# A nanobody against a NifU N-terminal domain protein

An isoleucine projected from a helix of the target and rested among alanines of the starting binder. The target was the NIF system FeS cluster assembly NifU N-terminal domain-containing protein from Rhodospirillales, and the binder was a 113-residue nanobody. All structures and changes in binding described here were predicted, not measured.

Target sequence: MIDNIYNKDVIRLAANISGLEQIDNACSRISLRSPLCGSSIEVAIVVKDTIITGYSQKITACALGQASASIMANAVKGKSRNNIITVRDQVKVMLNSGVINFEPDWIQLACLLPAREAKARHGAILLPFDAVLKAFGECENN

Starting nanobody: QVQLQESGGGLVQAGGSLRLSCAASGNIFIDNAMGWYRQAPGKEREFVAAILDSGLPNYADSVKGRFTISRDNAKNTVYLQMNSLKPEDTAVYYCASANNAYWGQGTQVTVSS

Folding the sequences together gives this model.
């Protein structure tokens, strides 16, 4: 039942997570926690001309959350707030219905499809997206 | 310089088969996920299939059971075997990579009745 959600792609992504170095010029640094599974993330971003140009993260999560954060770190630069909203919604659709519809930068998220059956883990998977969007809001307010 | 190059498109009758290929530069292909997308006239580009670094495939519902994506890591090449083709499969088919989102130029597939 749950054994296949920690597949080889998930484990490799979790083991090779990037974006761990601090950045100096972040316009926002926020922390977010998923209460159901206890995962947490801190993100820092730089935004120029409505586009994310810098990203740093610190994640404490199961391998699913770590894989999600790994994919975020690999793809986030060059993205707008609307790009992140769109991909977060596509993750929700995948987790609720099994439908895959990602732009190329995000197709590795398909490795998280088996977690559809593990509803308590969905918060950890969404955490990097929710954190980036909150951080983006703070950059825009300041 | 072309970083992703599709081939294998053409004209085929309904019920027929085609095999598309996508040759990629090694830096794009290695440790990366690859996908096929298509765009029919007057429609938005849509997802067809993806293959993860591990070889795990994923398909759009409309092509499940008819199309097979595969990869040959020694040749830095992704394939799309398209069987039981229907007129609604008519489109330009694009290869794309994850991470930096490189796109090929596309190859035309036309399925006649």
């Amino acid at each position: 039942m749950i054994d296949n959600i920690y597949n080889k792609d998930v484990i490799r992504l979790a083991a090779n997570i990037s974006g761990l170095e601090q950045i100096d010029n972040a316009c926002s640094r926020i922390s977010l926690r998923s209460p159901l599974c206890g995962s947490s993330i801190e993100v820092a971003i730089v935004v120029k001309d409505t586009i994310i140009t810098g990203y740093s993260q610190k994640i404490t999560a199961c391998a699913l959350g770590q894989a999600s954060a790994s994919i975020m770190a690999n793809a986030v630069k060059g993205k707008s707030r609307n790009n992140i909203i769109t991909v977060r919604d596509q993750v929700k659709v995948m987790l609720n219905s099994g439908v895959i519809n990602f732009e190329p930068d995000w197709i590795q998220l398909a490795c998280l499809l088996p977690a559809r059956e593990a509803k308590a883990r969905h918060g950890a998977i969404l955490l990097p997206f929710d954190a980036v969007l909150k951080a983006f809001g703070e950059c825009e307010n300041n | 310089q072309v970083q992703l190059q599709e081939s294998g498109g053409g004209l085929v009758q309904a019920g027929g088969s085609l095999r598309l290929s996508c040759a990629a530069s090694g830096n794009i292909f290695i440790d990366n996920a690859m996908g096929w997308y298509r765009q029919a006239p007057g429609k938005e580009r849509e997802f067809v299939a993806a293959i993860l670094d591990s070889g795990l495939p994923n398909y759009a519902d409309s092509v499940k059971g008819r199309f097979t994506i595969s990869r040959d890591n020694a040749k830095n090449t992704v394939y799309l075997q398209m069987n039981s083709l229907k007129p609604e499969d008519t489109a330009v088919y694009y290869c794309a990579s994850a991470n930096n989102a490189y796109w090929g130029q596309g190859t035309q597939v036309t399925v006649s009745s």

Residues are numbered sequentially along each chain, with no antibody numbering scheme. The isoleucine was target I107, and the alanines were binder A33, A50 and A98. On one side, the binder's framework and CDR3 met the target loop running from I100 to D105. On the other, CDR2 reached target D9, R12, A110 and C111, all in helices. Every substitution was in the binder, and each mutant was built from and compared with the incumbent, the best design up to that point.

## CDR1 and CDR3

D31→Y with S97→Y left the binder holding the target far less tightly in the prediction. Binder D31 in CDR1 had only grazed target R12, as S97 in CDR3 had target P104. With both tyrosines present, the binder could not be placed reliably on the target. The rings may have been too bulky, but neither could be blamed alone, and the starting design stayed the incumbent.

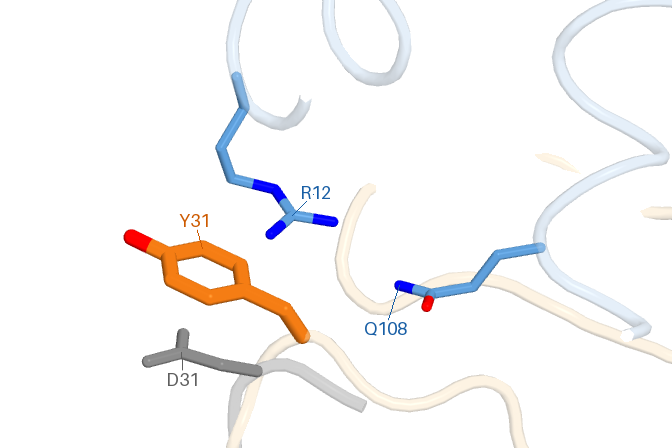
D31→Y overlaid on the earlier design's pose, with the old side chain in gray, the new one in orange, and target R12 and Q108 in blue. The close-ups each come from a single predicted structure, whose polar contacts are dashed; the text goes by what most predictions agree on, which may be fewer bonds.

All told, the mutant combining A33→Y and G35→F was predicted to bind far more weakly. In CDR1, A33 had rested against target I107, while G35 lay at the edge of its reach. No dependable complex emerged, and the pair was dropped. Aromatic rings in place of the smallest residues plausibly took up the room the isoleucine needed, although their separate effects were unknown.

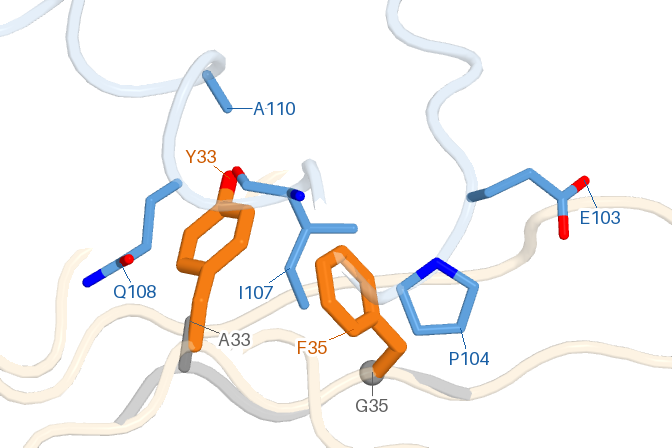
A33→Y and G35→F overlaid on the earlier design's pose, with target E103, P104, I107, Q108 and A110.

## CDR2 and the target helices

Predicted affinity after S54→Y turned out lower. The binder's serine had hydrogen-bonded to target D9. Tyrosine lay against target K8 and R12 and bonded to D9 only through its backbone. The added surface apparently did not make up for a small, well-placed hydroxyl, so serine stayed.

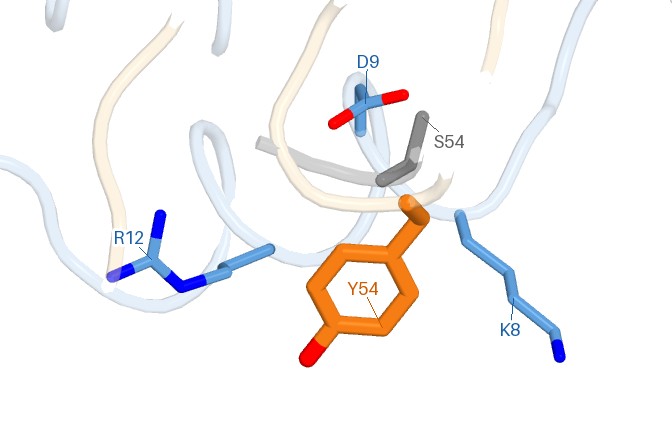
S54→Y beside target K8, D9 and R12.

L56→G weakened the modelled binding. The binder's leucine had only brushed target D9, and glycine made no lasting contact. So small a loss hardly explained the result, though glycine may have loosened CDR2 by making its backbone more flexible. Leucine was retained.

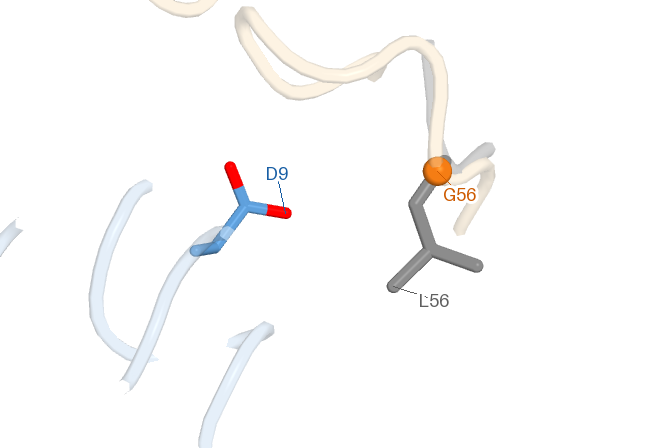
L56→G near target D9.

A50→Y was a large predicted regression from the incumbent. The alanine's methyl group had sat against target I107, whereas the tyrosine mutant had no trustworthy bound arrangement and was discarded. Crowding at the centre of the interface was a likely cause.

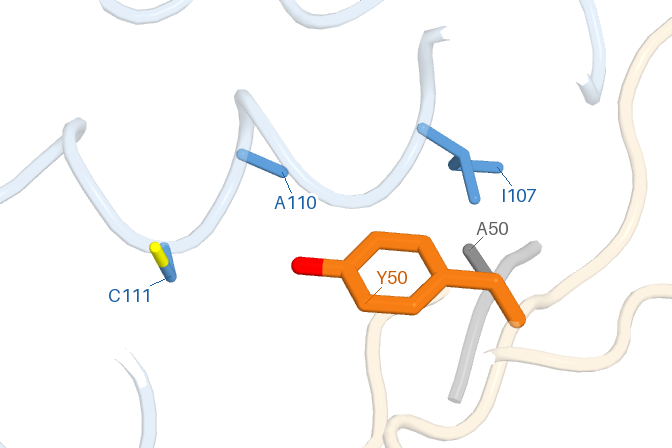
A50→Y with target I107, A110 and C111.

Together, L52→Y and D53→E were expected to loosen the binder's hold. L52 had packed against target D9 and C111. Tyrosine kept both, added target A110 and hydrogen-bonded to the backbone of target I107, while E53 preserved the aspartate's packing and salt bridge with target R12. Binder F47 gained contact with target I107, but binder A33 and A98 lost theirs. This suggested that one or both larger side chains had shifted the isoleucine in its seat, and neither was kept.

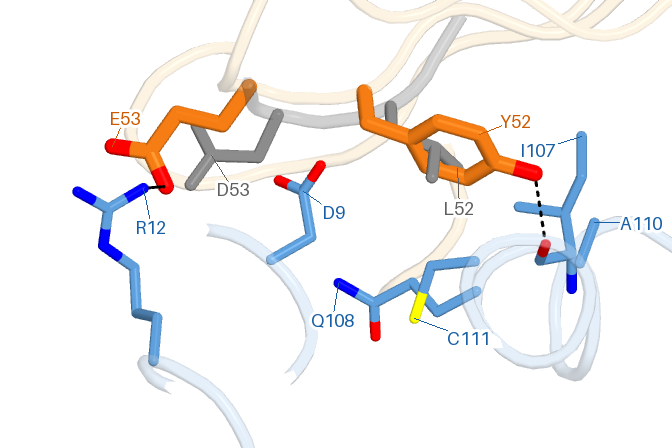
L52→Y and D53→E with target D9, R12, I107, Q108, A110 and C111.

The A50→G mutant was computed to bind far more weakly. It lacked the methyl group that had met target I107, and it could not be positioned with confidence. Since tyrosine had also fared badly here, alanine seemed to be a close fit, filling the space without crowding it and perhaps steadying the backbone. The starting design remained the incumbent.

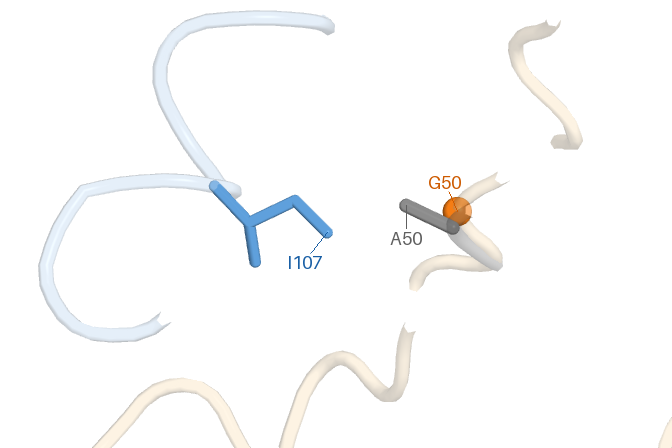
A50→G beside target I107.

Predicted affinity following L52→M came out higher. Leucine had touched target D9 and C111, whereas methionine lay against target D9 and Q108. Its unbranched, flexible side chain probably followed the surface between the helices more easily, and no contacts were lost elsewhere. This mutant became the incumbent.

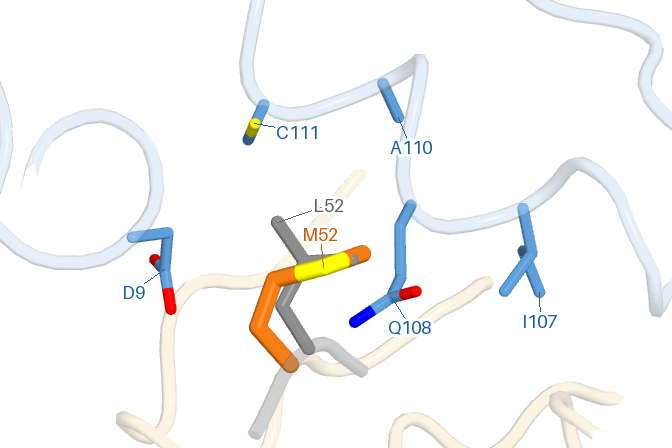
L52→M among target D9, I107, Q108, A110 and C111.

Y59→R weakened predicted binding. The binder's tyrosine had made only glancing contact with target I100, and arginine found no consistent partner. The contacts did not account for the decline, although the ring may have supported the nanobody's own structure. Y59 stayed.

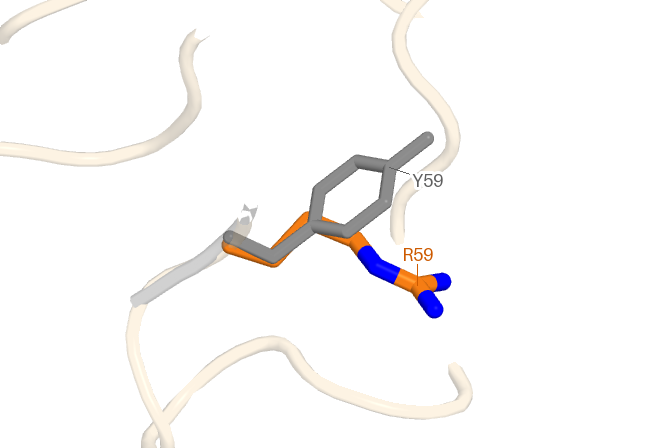
Y59→R, with no target residue near enough to be drawn.

D53→N was a predicted improvement on the incumbent. The aspartate had formed a salt bridge with target R12, but it had also sat near the like charge of target D9. Neutral asparagine scarcely touched either. Elsewhere, binder M52 gained packing against target C111, and binder N99 gained a hydrogen bond to target Q108. Relief from repulsion, along with these adjustments, apparently outweighed the salt bridge. N53 was carried forward with M52.

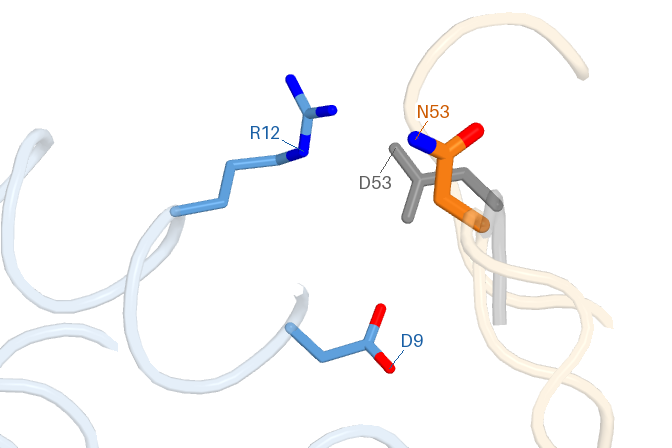
D53→N with target D9 and R12.

## CDR2 and the patch around target A110

N58→E probably left the binder less tightly bound, going by the prediction. Asparagine had packed against target A110. Glutamate also reached target I100 and L113, and binder L56 picked up target C111. The wider contact, however, put a charge against nonpolar side chains, where the cost of shedding water may have exceeded the gain in packing. The substitution was not adopted.

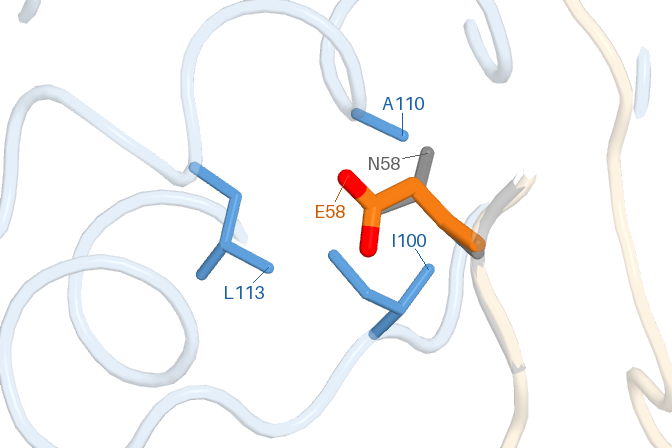
N58→E with target I100, A110 and L113.

Overall, the mutant carrying N53→P and N58→Y was predicted to bind more strongly. Proline rested against target R12, which N53 had only skimmed. Tyrosine extended the contact at position 58 from target A110 alone to I100, A110, C111 and L113. Binder L56 gained packing against target N7, while binder N99 lost its hydrogen bond to target Q108.

An uncharged ring plausibly suited this hydrophobic patch, and proline may have stiffened CDR2, but the comparison could not divide the credit. Both joined M52 in the new incumbent.

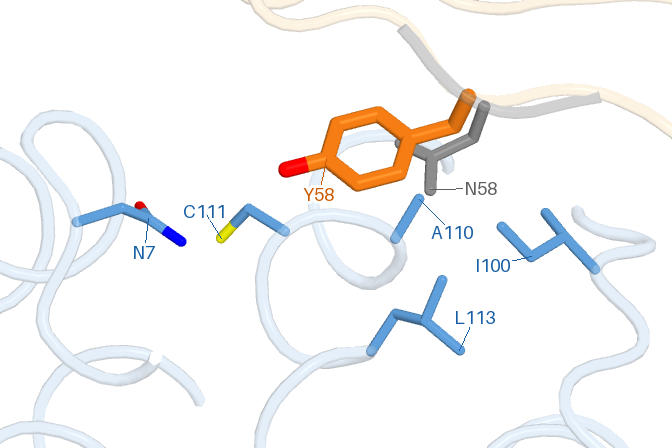
N58→Y with target N7, I100, A110, C111 and L113.

## The CDR2 tip and the target's N-terminal segment

Computed affinity after S54→F turned out lower. In the incumbent, S54 hydrogen-bonded to target D9 through both its side chain and its backbone. Phenylalanine traded those bonds for packing against target K8, D9 and R12, and binder A33 lost contact with target Q108. As with tyrosine, a ring seemed a poor exchange for serine's bond to the carboxylate, and S54 was kept.

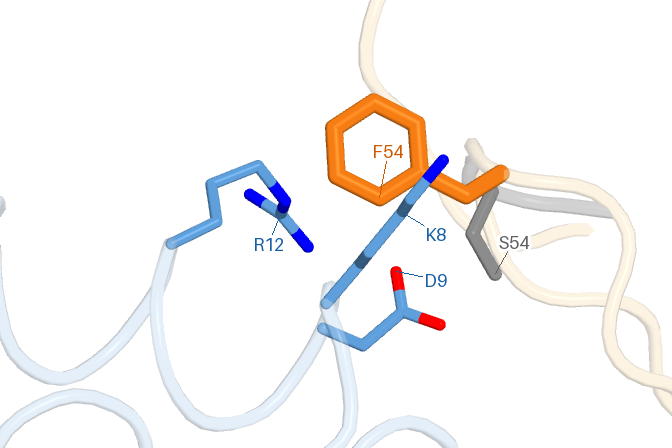
S54→F beside target K8, D9 and R12.

L56→F had no appreciable effect on predicted binding. Leucine had lain against target N7, while phenylalanine only grazed target D9. The contact with N7 therefore seemed to contribute little, and the incumbent stood.

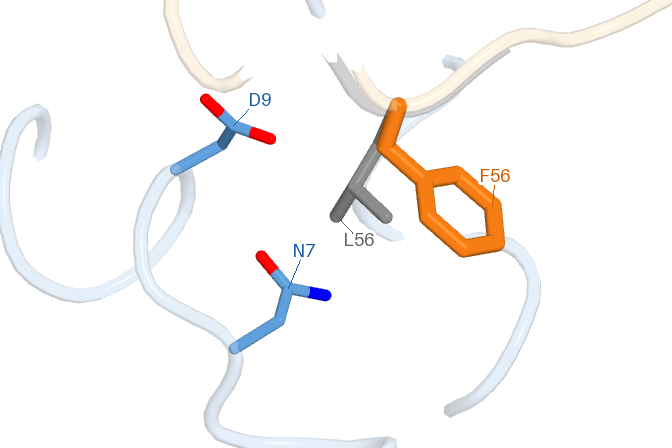
L56→F near target N7 and D9.

## CDR3 and the target loop

A101→S amounted to little predicted change from the incumbent. The binder's backbone hydrogen bond to target D105 persisted, and the new hydroxyl bonded to the same residue. That bond may simply have replaced ones that both groups could make with water. Alanine was retained.

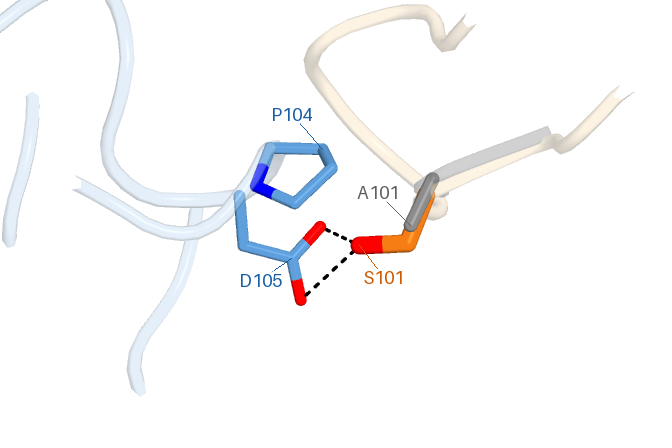
A101→S with target P104 and D105.

## Across the CDR2 face

M52→Y was predicted to leave the binder far less tightly bound. Like methionine, tyrosine packed against target D9, Q108 and C111, and it added hydrogen bonds to the target backbone at I107, Q108 and C111. The losses lay elsewhere: binder A33 parted from target Q108, binder P53 parted from target R12, and binder S54 lost its backbone bond to target D9. The rigid ring seemed to make its own contacts by displacing its neighbours, consistent with the earlier mutant containing Y52. Methionine stayed.

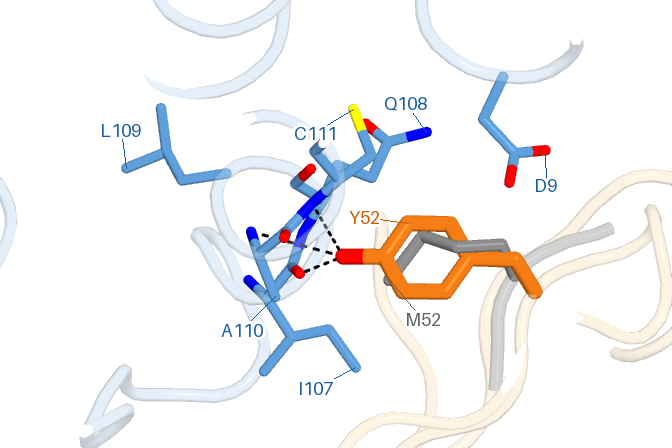
M52→Y among target D9, I107, Q108, L109, A110 and C111.

On balance, the L56→R mutant bound about as strongly as the incumbent in the prediction. Arginine kept leucine's packing against target N7 and added a hydrogen bond to target N4. With leucine, phenylalanine and arginine performing alike, and glycine worse in the starting design, having a side chain here appeared to matter more than its chemistry. L56 was kept.

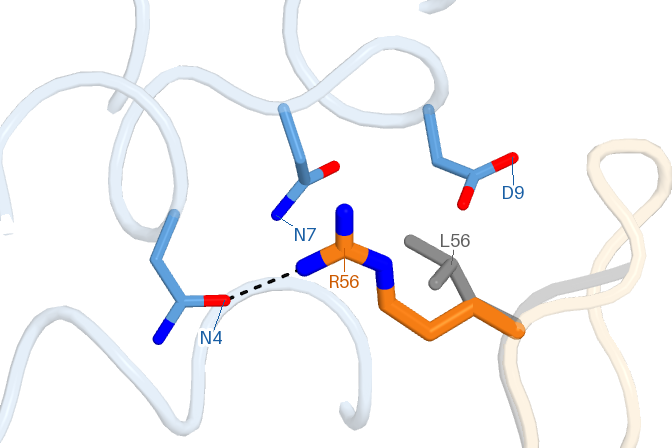
L56→R with target N4, N7 and D9.

Modelled affinity following Y58→S was lower. Tyrosine had covered target I100, A110, C111 and L113, whereas serine scarcely reached I100 and A110, and binder L56 also lost target N7. Because P53 was present in both designs, this comparison supported a contribution from the tyrosine itself, though it left the value of the proline open. Y58 was retained.

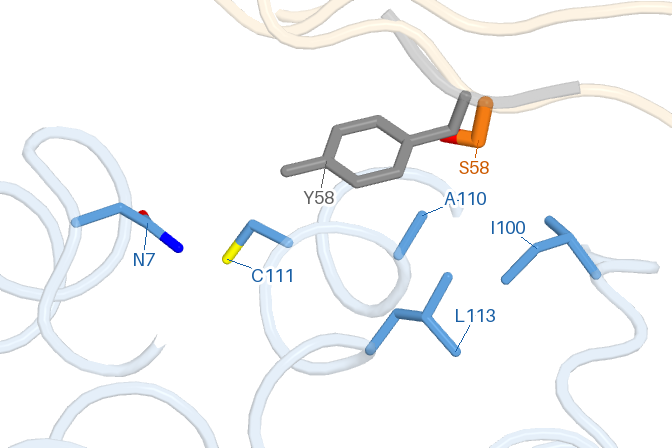
Y58→S with target N7, I100, A110, C111 and L113.

## The whole interface

The best design overall carried L52→M, D53→P (by way of asparagine) and N58→Y, all in CDR2. It was predicted to bind far better than the starting nanobody, and its interface was modelled with confidence.

Final nanobody: QVQLQESGGGLVQAGGSLRLSCAASGNIFIDNAMGWYRQAPGKEREFVAAIMPSGLPYYADSVKGRFTISRDNAKNTVYLQMNSLKPEDTAVYYCASANNAYWGQGTQVTVSS

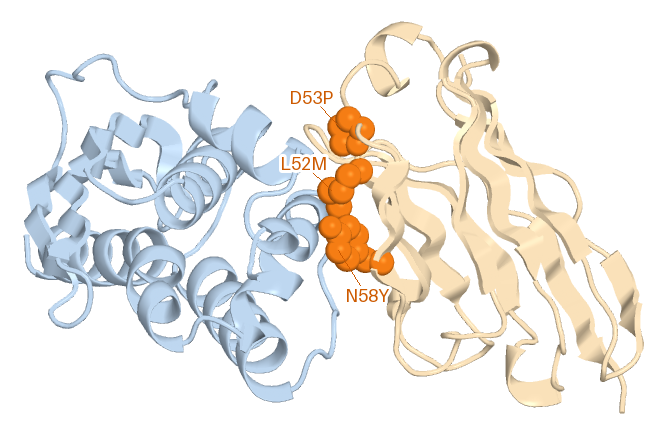
The final complex, with the target in pale blue, the binder in pale orange and the side chains that differ from the start as orange spheres.

The predictions favored a seat of small side chains for target I107, formed by binder A33, A50 and A98. Position 50 tolerated neither glycine nor tyrosine, and paired aromatics at binder 33 and 35, or at 31 and 97, were strongly disfavored. Beside this seat, binder Y37, A96 and W103 surrounded target P104, Y37 bonded to the backbone of target F102, and binder F47 covered target I100 and N101. Those binder residues were never varied, so their importance rested on contacts alone. Binder position 101 held target D105 through its backbone, with either alanine or serine.

Within CDR2, the predictions favored flexible methionine at 52, an uncharged residue at 53, serine at 54 to hydrogen-bond with target D9, and tyrosine at 58 to cover the target's hydrophobic patch of I100, A110, C111 and L113. Binder position 56 accepted varied side chains. The choices to avoid were tyrosine at 52, an acid at 53, aromatics at 54, glycine at 56, glutamate or serine at 58, and arginine at 59. Added contacts brought no predicted benefit when they set a charge against nonpolar surface or cost the binder its packing around target I107 and Q108.